# Design review: a minibinder against an Actinomycetes alpha/beta barrel protein

The target was a stress responsive alpha/beta barrel protein from Actinomycetes; the chain used may be one domain of it. The binder was a 77-residue minibinder. Every structure and every effect on binding described here came from a prediction model, not a laboratory test, so whether any of these designs binds is unknown.

Target sequence: MAVRHVFVWRVASGSSQEKIVGILNELPGKLPVIKGWSVGSHQGDTGENGAPWDGALITDFDSWTDLDRYSNDPFHLEVVEKLLPMFADRAVVDFEIGDL

Starting design, the first lead: AREELIRLVRQGDANISVSLLRAVMKDFRKANPGMKTKVKVAERMMKKAIKAVEEGDKAGIRLHARNAVELMFGKQP

In silico complex, binder last:
């Protein structure tokens, strides 16, 4: 059962969204467990539902087991260590998307 | 210990002791014996939090304890 991992963030004061996206984009070349990859910065207008998040990453995996392997991969953990000081806030949603 | 640290971090409370940080790190190491990289990263983040406590750096305490909690117990990108 394929899994979709949705991560959104707000940029910490003094940090660079361009640098955050650049660091995230190092992941798919090193981690073949990633089966889908989409990352971007917010470009839409502000909505009536509060301030938009600054960016989003969507990653897809073949299984919950593969998401766990991704989360605990040494390269991913080093990327997380670099990025955590750059986030003011974050949210995650993980869900099954079914085999097609 | 884990739940107390998470509570203090969520509240932005800088009254975090070195003994609490060390207890959480000890428990995390015991619970994750096969996760050498995750333990090493957590230890680096905890060392920064401990240094901030020892220096009385309240902003540093909040920052480094939050980052450690997020690495150890939070959701990842």
């Amino acid at each position: 059962m394929a899994v979709r991992h949705v991560f959104v963030w707000r940029v910490a004061s003094g940090s660079s969204q361009e640098k955050i996206v650049g660091i995230l984009n190092e992941l798919p070349g090193k981690l073949p467990v990633i089966k889908g990859w989409s990352v971007g910065s917010h470009q839409g207008d502000t909505g009536e539902n509060g301030a938009p998040w600054d960016g989003a990453l969507i990653t897809d995996f073949d299984s919950w087991t593969d998401l766990d392997r991704y989360s605990n991969d040494p390269f991913h953990l080093e990327v997380v260590e670099k990025l955590l000081p750059m986030f003011a806030d974050r949210a995650v949603v993980d869900f099954e998307i079914g085999d097609l | 210990a884990r739940e107390e640290l998470i509570r203090l971090v969520r509240q932005g409370d800088a009254n975090i002791s070195v003994s609490l940080l060390r207890a959480v790190m000890k428990d995390f190491r015991k619970a994750n014996p096969g996760m050498k990289t995750k333990v090493k990263v957590a230890e680096r983040m905890m060392k920064k939090a401990i240094k901030a406590v020892e220096e009385g750096d309240k902003a540093g305490i909040r920052l480094h304890a939050r980052n450690a909690v997020e690495l150890m117990f939070g959701k990842q990108p």

The site combined target helix residues (N72, P74, L77, V80, E81, L84) with strand residues (H5, F7, R90, V92) and loop residue F87. In the starting model, the binder covered it with helix 3, helix 4 and the C-terminal loop. Helix 3 placed T37 and V41 on the target's helices and paired R44 with E81. Helix 4 set N67 against L84 and E70 near L84 and R90. In the tail, P77 sat among F7, L24 and V80.

## 1. Mutations R66K, K75D and Q76N

The triple mutant R66K, K75D, Q76N appeared inconsequential for predicted binding, so the current lead stayed as it was. On helix 4, R66 had hydrogen-bonded to the backbone of F87; K66 only grazed that area. In the tail, D75 and N76 kept their backbone hydrogen bonds to R90 and H5. Those bonds do not depend directly on side-chain identity, which may be why the changes were tolerated.

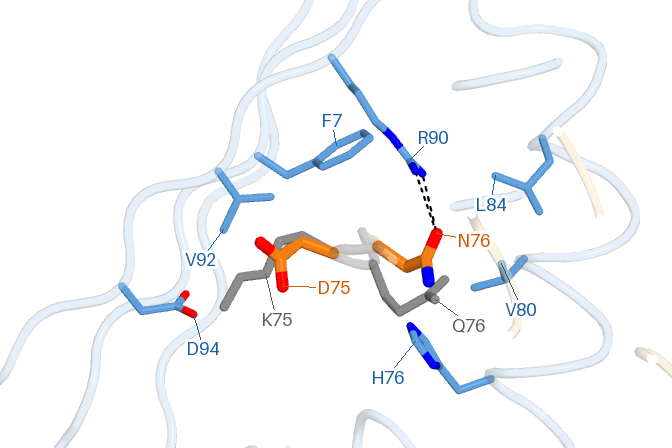
Close-up of K75D and Q76N, with old side chains gray, new ones orange and target residues including H76, V80, R90 and V92 blue. The close-ups each come from a single predicted structure, whose polar contacts are dashed; the text goes by what most predictions agree on, which may be fewer bonds.

## 2. Mutations R44L and N67K

Computationally, the binder carrying R44L and N67K bound far less favorably than the current lead, which was kept. R44 on helix 3 had formed a salt bridge with E81, and N67 on helix 4 had rested on L84. The model settled on no trustworthy arrangement for the mutant, so its contacts could not be read. Leucine cannot replace arginine's charge pairing, a plausible factor, but the two mutations were not separated.

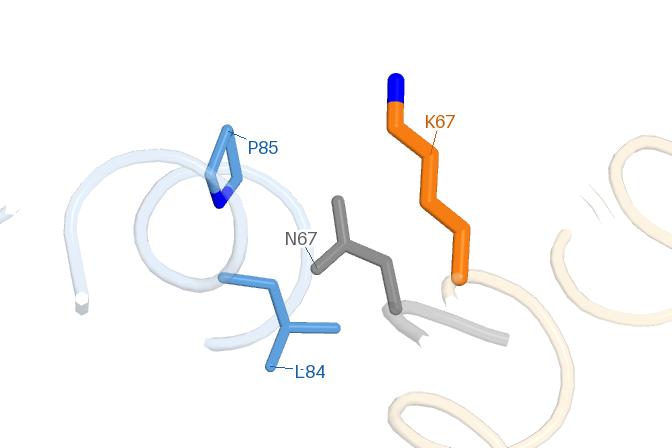
Close-up of N67K beside target residues L84 and P85.

## 3. Mutations T37A and Q76E

In the T37A, Q76E mutant, recognition of the target was predicted to be poorer than in the current lead, which did not change. On helix 3, T37 had touched P74 and L77; A37 kept only P74, as expected of a smaller side chain. In the tail, E76 held the backbone hydrogen bond to H5 and gained one to S71, but lost V80. Which mutation cost more is unresolved.

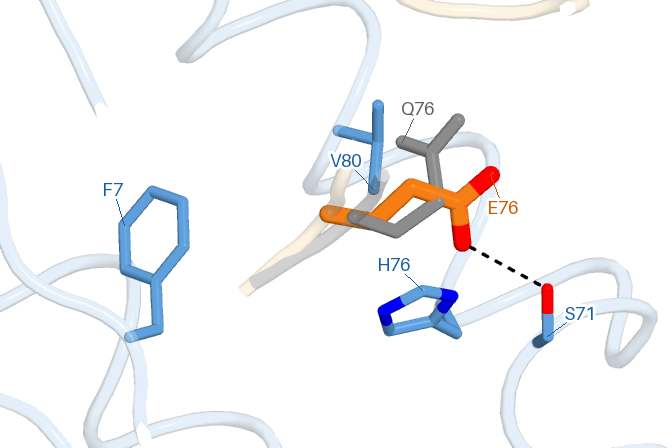
Close-up of Q76E near target residues F7, S71, H76 and V80.

## 4. Mutations G74A and K75D

In comparison to the current lead, the binder carrying G74A and K75D showed a predicted loss of affinity, and the lead was retained. Both residues sit in the C-terminal loop. G74 had made only slight contact with R90, and A74 made none that lasted. D75 still lay against V92 but lost its backbone hydrogen bond to R90 and came close to D94. Repulsion between the two acids may have contributed.

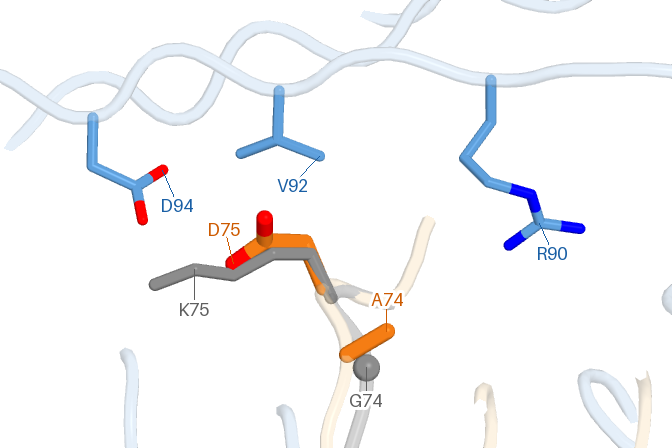
Close-up of G74A and K75D with target residues R90, V92 and D94.

## 5. Mutations M35F, M45Q and E70D

The M35F, M45Q, E70D mutant appeared inconsequential for predicted binding, and the lead carried on unchanged. F35, in the loop before helix 3, stayed against N72 as M35 had. On helix 3, Q45 exchanged methionine's packing on E81 for a hydrogen bond and kept L84. On helix 4, D70 preserved the salt bridge with R90 but lost L84, probably because aspartate is shorter than glutamate. N67 gained a hydrogen bond to R90.

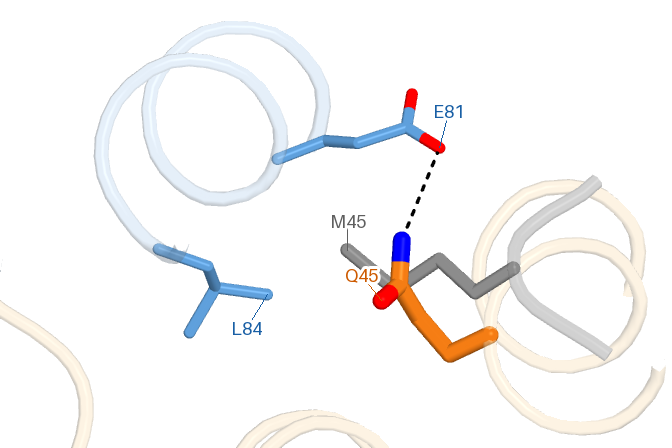
Close-up of M45Q facing target residues E81 and L84.

## 6. Mutations L71A and K75A

Computationally, the binder carrying L71A and K75A bound comparably to the current lead, which remained in place. L71 on helix 4 had lightly touched L77, V80 and L84; A71 reached only L84, and lightly. N67 and E70 also lost L84. In the tail, A75 gave up the backbone hydrogen bond to R90 but lay against R90, A91 and V92. That new packing may have offset the losses.

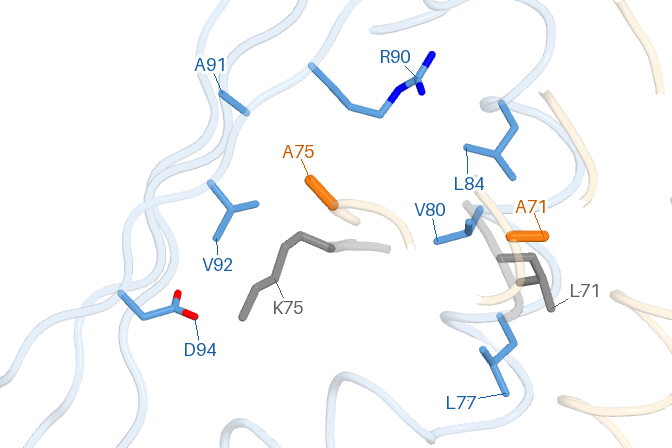
Close-up of L71A and K75A with target residues including L77, V80, L84, R90 and V92.

## 7. Mutations K38E, R66S and Q76K

In the K38E, R66S, Q76K mutant, recognition of the target was predicted to be far poorer than in the current lead, which was kept. K38 on helix 3 had hydrogen-bonded to N72 and rested on L77, R66 had held the backbone of F87, and Q76 had met H5, H76 and V80. No reliable arrangement emerged for the mutant, so the contacts do not explain the result or single out a mutation.

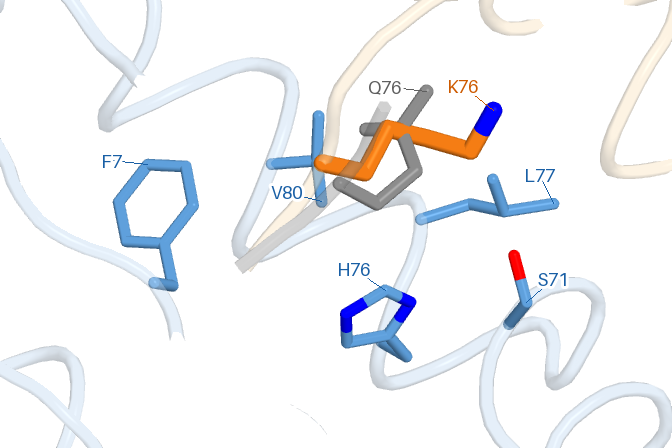
Close-up of Q76K near target residues F7, S71, H76, L77 and V80.

## 8. Mutations R44M and N67D

In comparison to the current lead, the binder carrying R44M and N67D showed a large predicted loss of affinity, leaving the lead as it was. These positions had supplied the salt bridge to E81 and the contact with L84. Again the model gave no dependable placement. M44 is uncharged and could not pair with E81, which may have mattered; the share due to D67 is unknown.

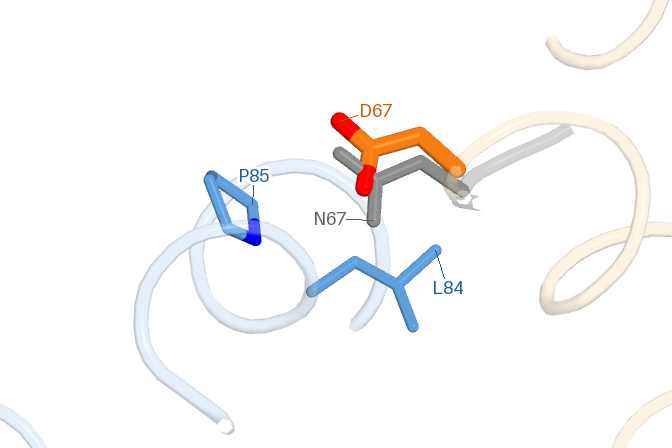
Close-up of N67D beside target residues L84 and P85.

## 9. Mutations K38G and E70Y

The K38G, E70Y mutant appeared inconsequential for predicted binding, so neither mutation was carried forward. G38 lost the hydrogen bond to N72 and most of the contact with L77. On helix 4, Y70 lost glutamate's salt bridge with R90 but packed on both R90 and L84, as a large aromatic ring can. R66 also gained a hydrogen bond to the backbone of L84, and P77 gained contact with F87.

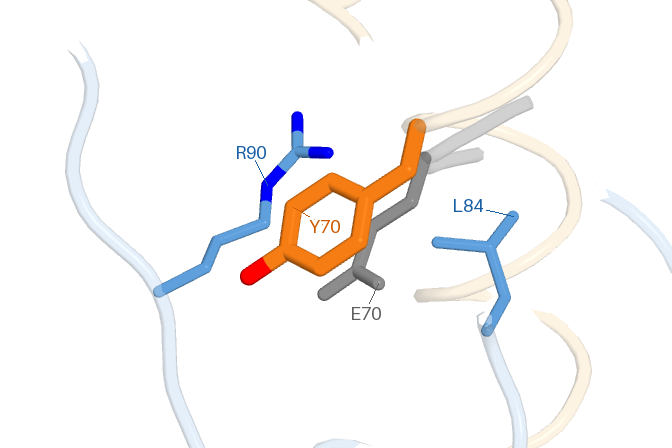
Close-up of E70Y against target residues L84 and R90.

## 10. Mutations K75Q, Q76Y and P77R

Computationally, the binder carrying K75Q, Q76Y and P77R bound far less favorably than the current lead, which stood. Q75 made no lasting contact, and Y76 kept V80 but lost the backbone hydrogen bond to H5. P77 had nestled against F7, L24 and V80; R77 moved to H5 and L67 and formed a salt bridge with D94. A charged side chain is a poor substitute for proline among hydrophobic residues, which may explain part of the drop.

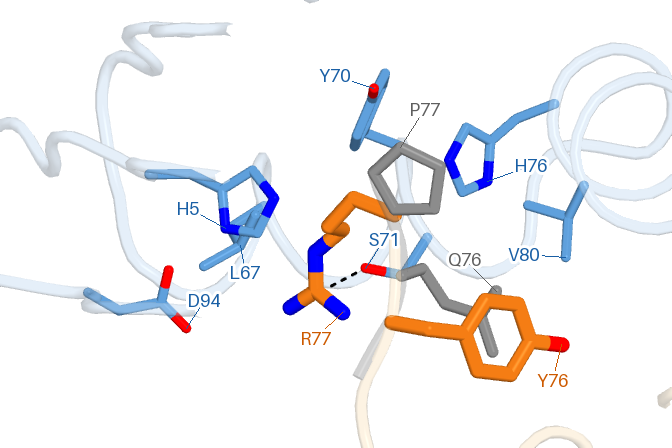
Close-up of Q76Y and P77R with target residues including H5, L67, V80 and D94.

## 11. Mutations L71V and K75Y

In the L71V, K75Y mutant, recognition of the target was predicted to be poorer than in the current lead, which was unchanged. V71 on helix 4 kept only a light touch on L84, losing L77 and V80, consistent with its smaller size. In the tail, Y75 still packed on V92 but lost the backbone hydrogen bond to R90. The two effects were not separated.

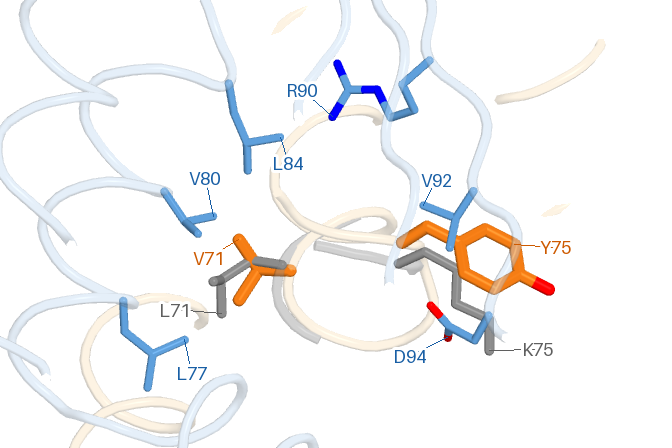
Close-up of L71V and K75Y with target residues including L77, V80, L84, R90 and V92.

## 12. Mutations M45L, N67V and A68V

In comparison to the current lead, the binder carrying M45L, N67V and A68V showed a predicted gain in affinity and became the new lead, with all three mutations carried forward. L45 kept E81 but lost L84. V67 packed on L84 and P85, a sensible match of nonpolar surfaces. V68, like A68, had no lasting target contact. L71 firmed up on L84, and P77 reached F87. Credit belongs to the set.

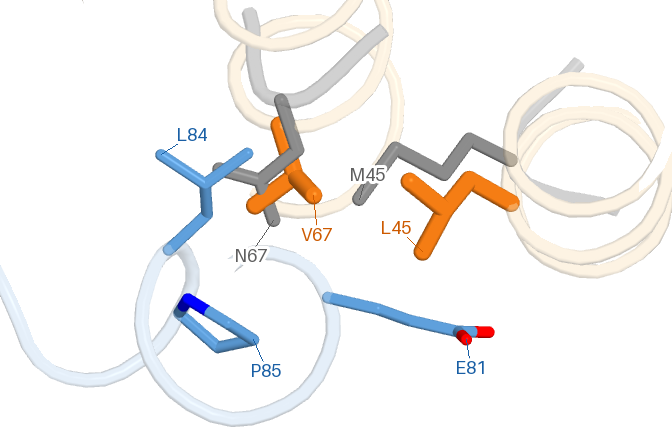
Close-up of M45L and N67V with target residues E81, L84 and P85.

## 13. Mutations M35L and L45N

The M35L, L45N mutant appeared detrimental to predicted binding, and the lead from trial 12 was kept. L35 stayed against N72. N45 kept its contact with E81 and added a hydrogen bond, while R66 gained one to the backbone of L84. The listed contacts therefore do not explain the decline.

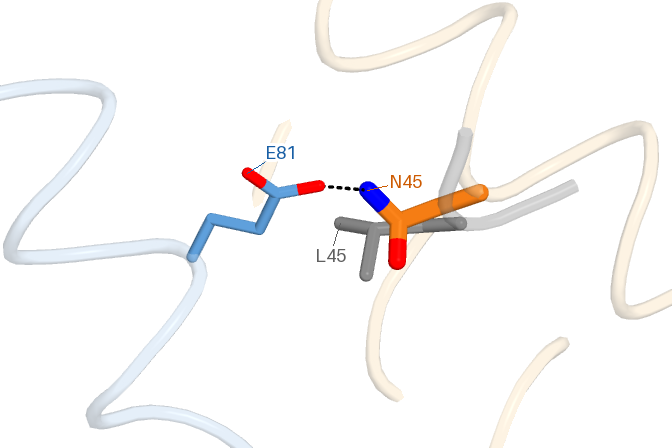
Close-up of L45N facing target residue E81.

## 14. Mutations L8A and L71F

Computationally, the binder carrying L8A and L71F bound favorably compared with the current lead and replaced it, both mutations being carried forward. Position 8, on helix 1, had no lasting target contact before or after. On helix 4, L71 had packed on L84 alone; F71 spread across L77, V80 and L84. The larger aromatic side chain plausibly suited this nonpolar patch, though L8A was not tested separately.

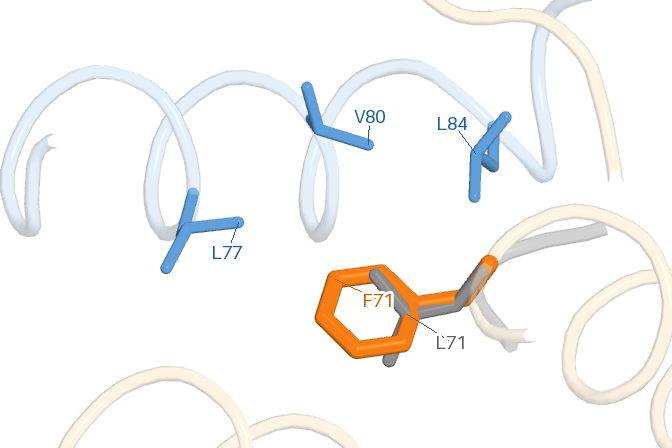
Close-up of L71F against target residues L77, V80 and L84.

## 15. Mutations R44K and P77M

In the R44K, P77M mutant, recognition of the target was predicted to be far poorer than in the current lead, which was retained. R44 had by now paired with both E78 and E81; K44 kept only E81. M77 held its backbone hydrogen bonds to Y70 and H76 and added one to H5, but lost L24. Proline's rigidity may matter here, though the pairing with R44K leaves that open.

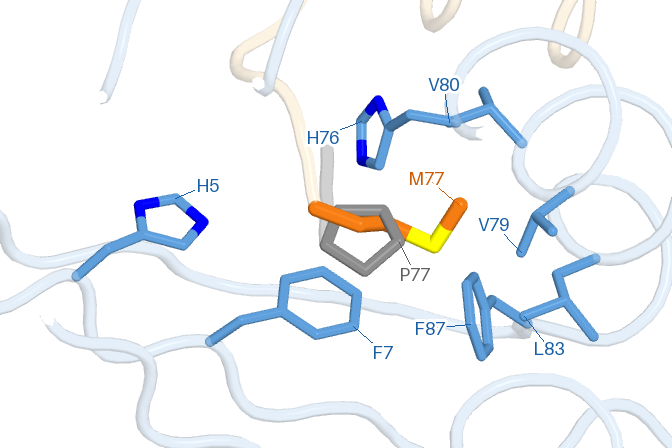
Close-up of P77M with target residues including H5, F7, V80, L83 and F87.

## 16. Mutations R66H and P77K

In comparison to the current lead, the binder carrying R66H and P77K showed a large predicted loss of affinity, so the lead stood. H66 lost the hydrogen bond to the backbone of F87. K77 gave up the nonpolar surroundings of F7, L24, V80 and F87, along with its backbone hydrogen bonds, and only brushed V80 and R90. Lysine's charge fits such surroundings poorly, a likely contributor.

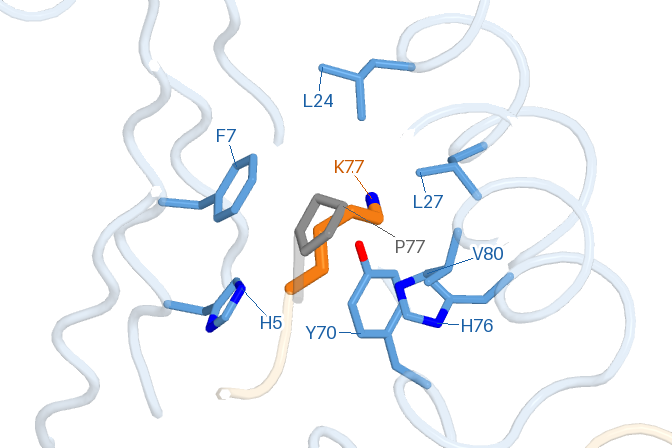
Close-up of P77K near target residues including F7, L24, Y70, H76 and V80.

## The final design

The overall best was the lead from trial 14, carrying L8A, M45L, N67V, A68V and L71F. It was predicted to bind far better than the starting design, with a confidently modelled interface.

Final design: AREELIRAVRQGDANISVSLLRAVMKDFRKANPGMKTKVKVAERLMKKAIKAVEEGDKAGIRLHARVVVEFMFGKQP

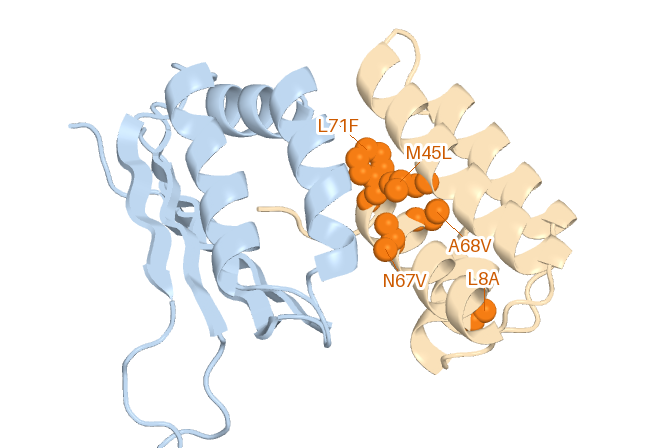
The whole final complex, with the target pale blue, the binder pale orange and the side chains that differ from the start shown as orange spheres.

## What this target wants from a binder

The predictions favor a nonpolar face on helix 4 against L77, V80, L84 and P85. V67 and F71 both arrived in improved sets, whereas lysine or aspartate at 67 appeared only in mutants that fared far worse, always beside a change at R44. At 71, size alone is not a complete rule: the alanine mutant held level while the valine mutant declined, each with a different partner at 75.

They also favor keeping P77 among F7, L24, V80 and F87. Arginine, methionine and lysine there all accompanied large losses, though never alone. R44 is best kept opposite the acidic E78 and E81, since leucine, methionine and even lysine coincided with large losses, again always in combination.

Other positions looked more forgiving. E70 accepted aspartate or tyrosine near R90, and K75 accepted aspartate or alanine in some combinations. At 45, glutamine was tolerated and leucine joined an improved set, while asparagine came with a decline. R66 tolerated lysine, but serine and histidine came with large losses. At 76, asparagine was tolerated; glutamate, lysine and tyrosine all appeared in weaker mutants. Testing the paired mutations singly would settle most of these doubts.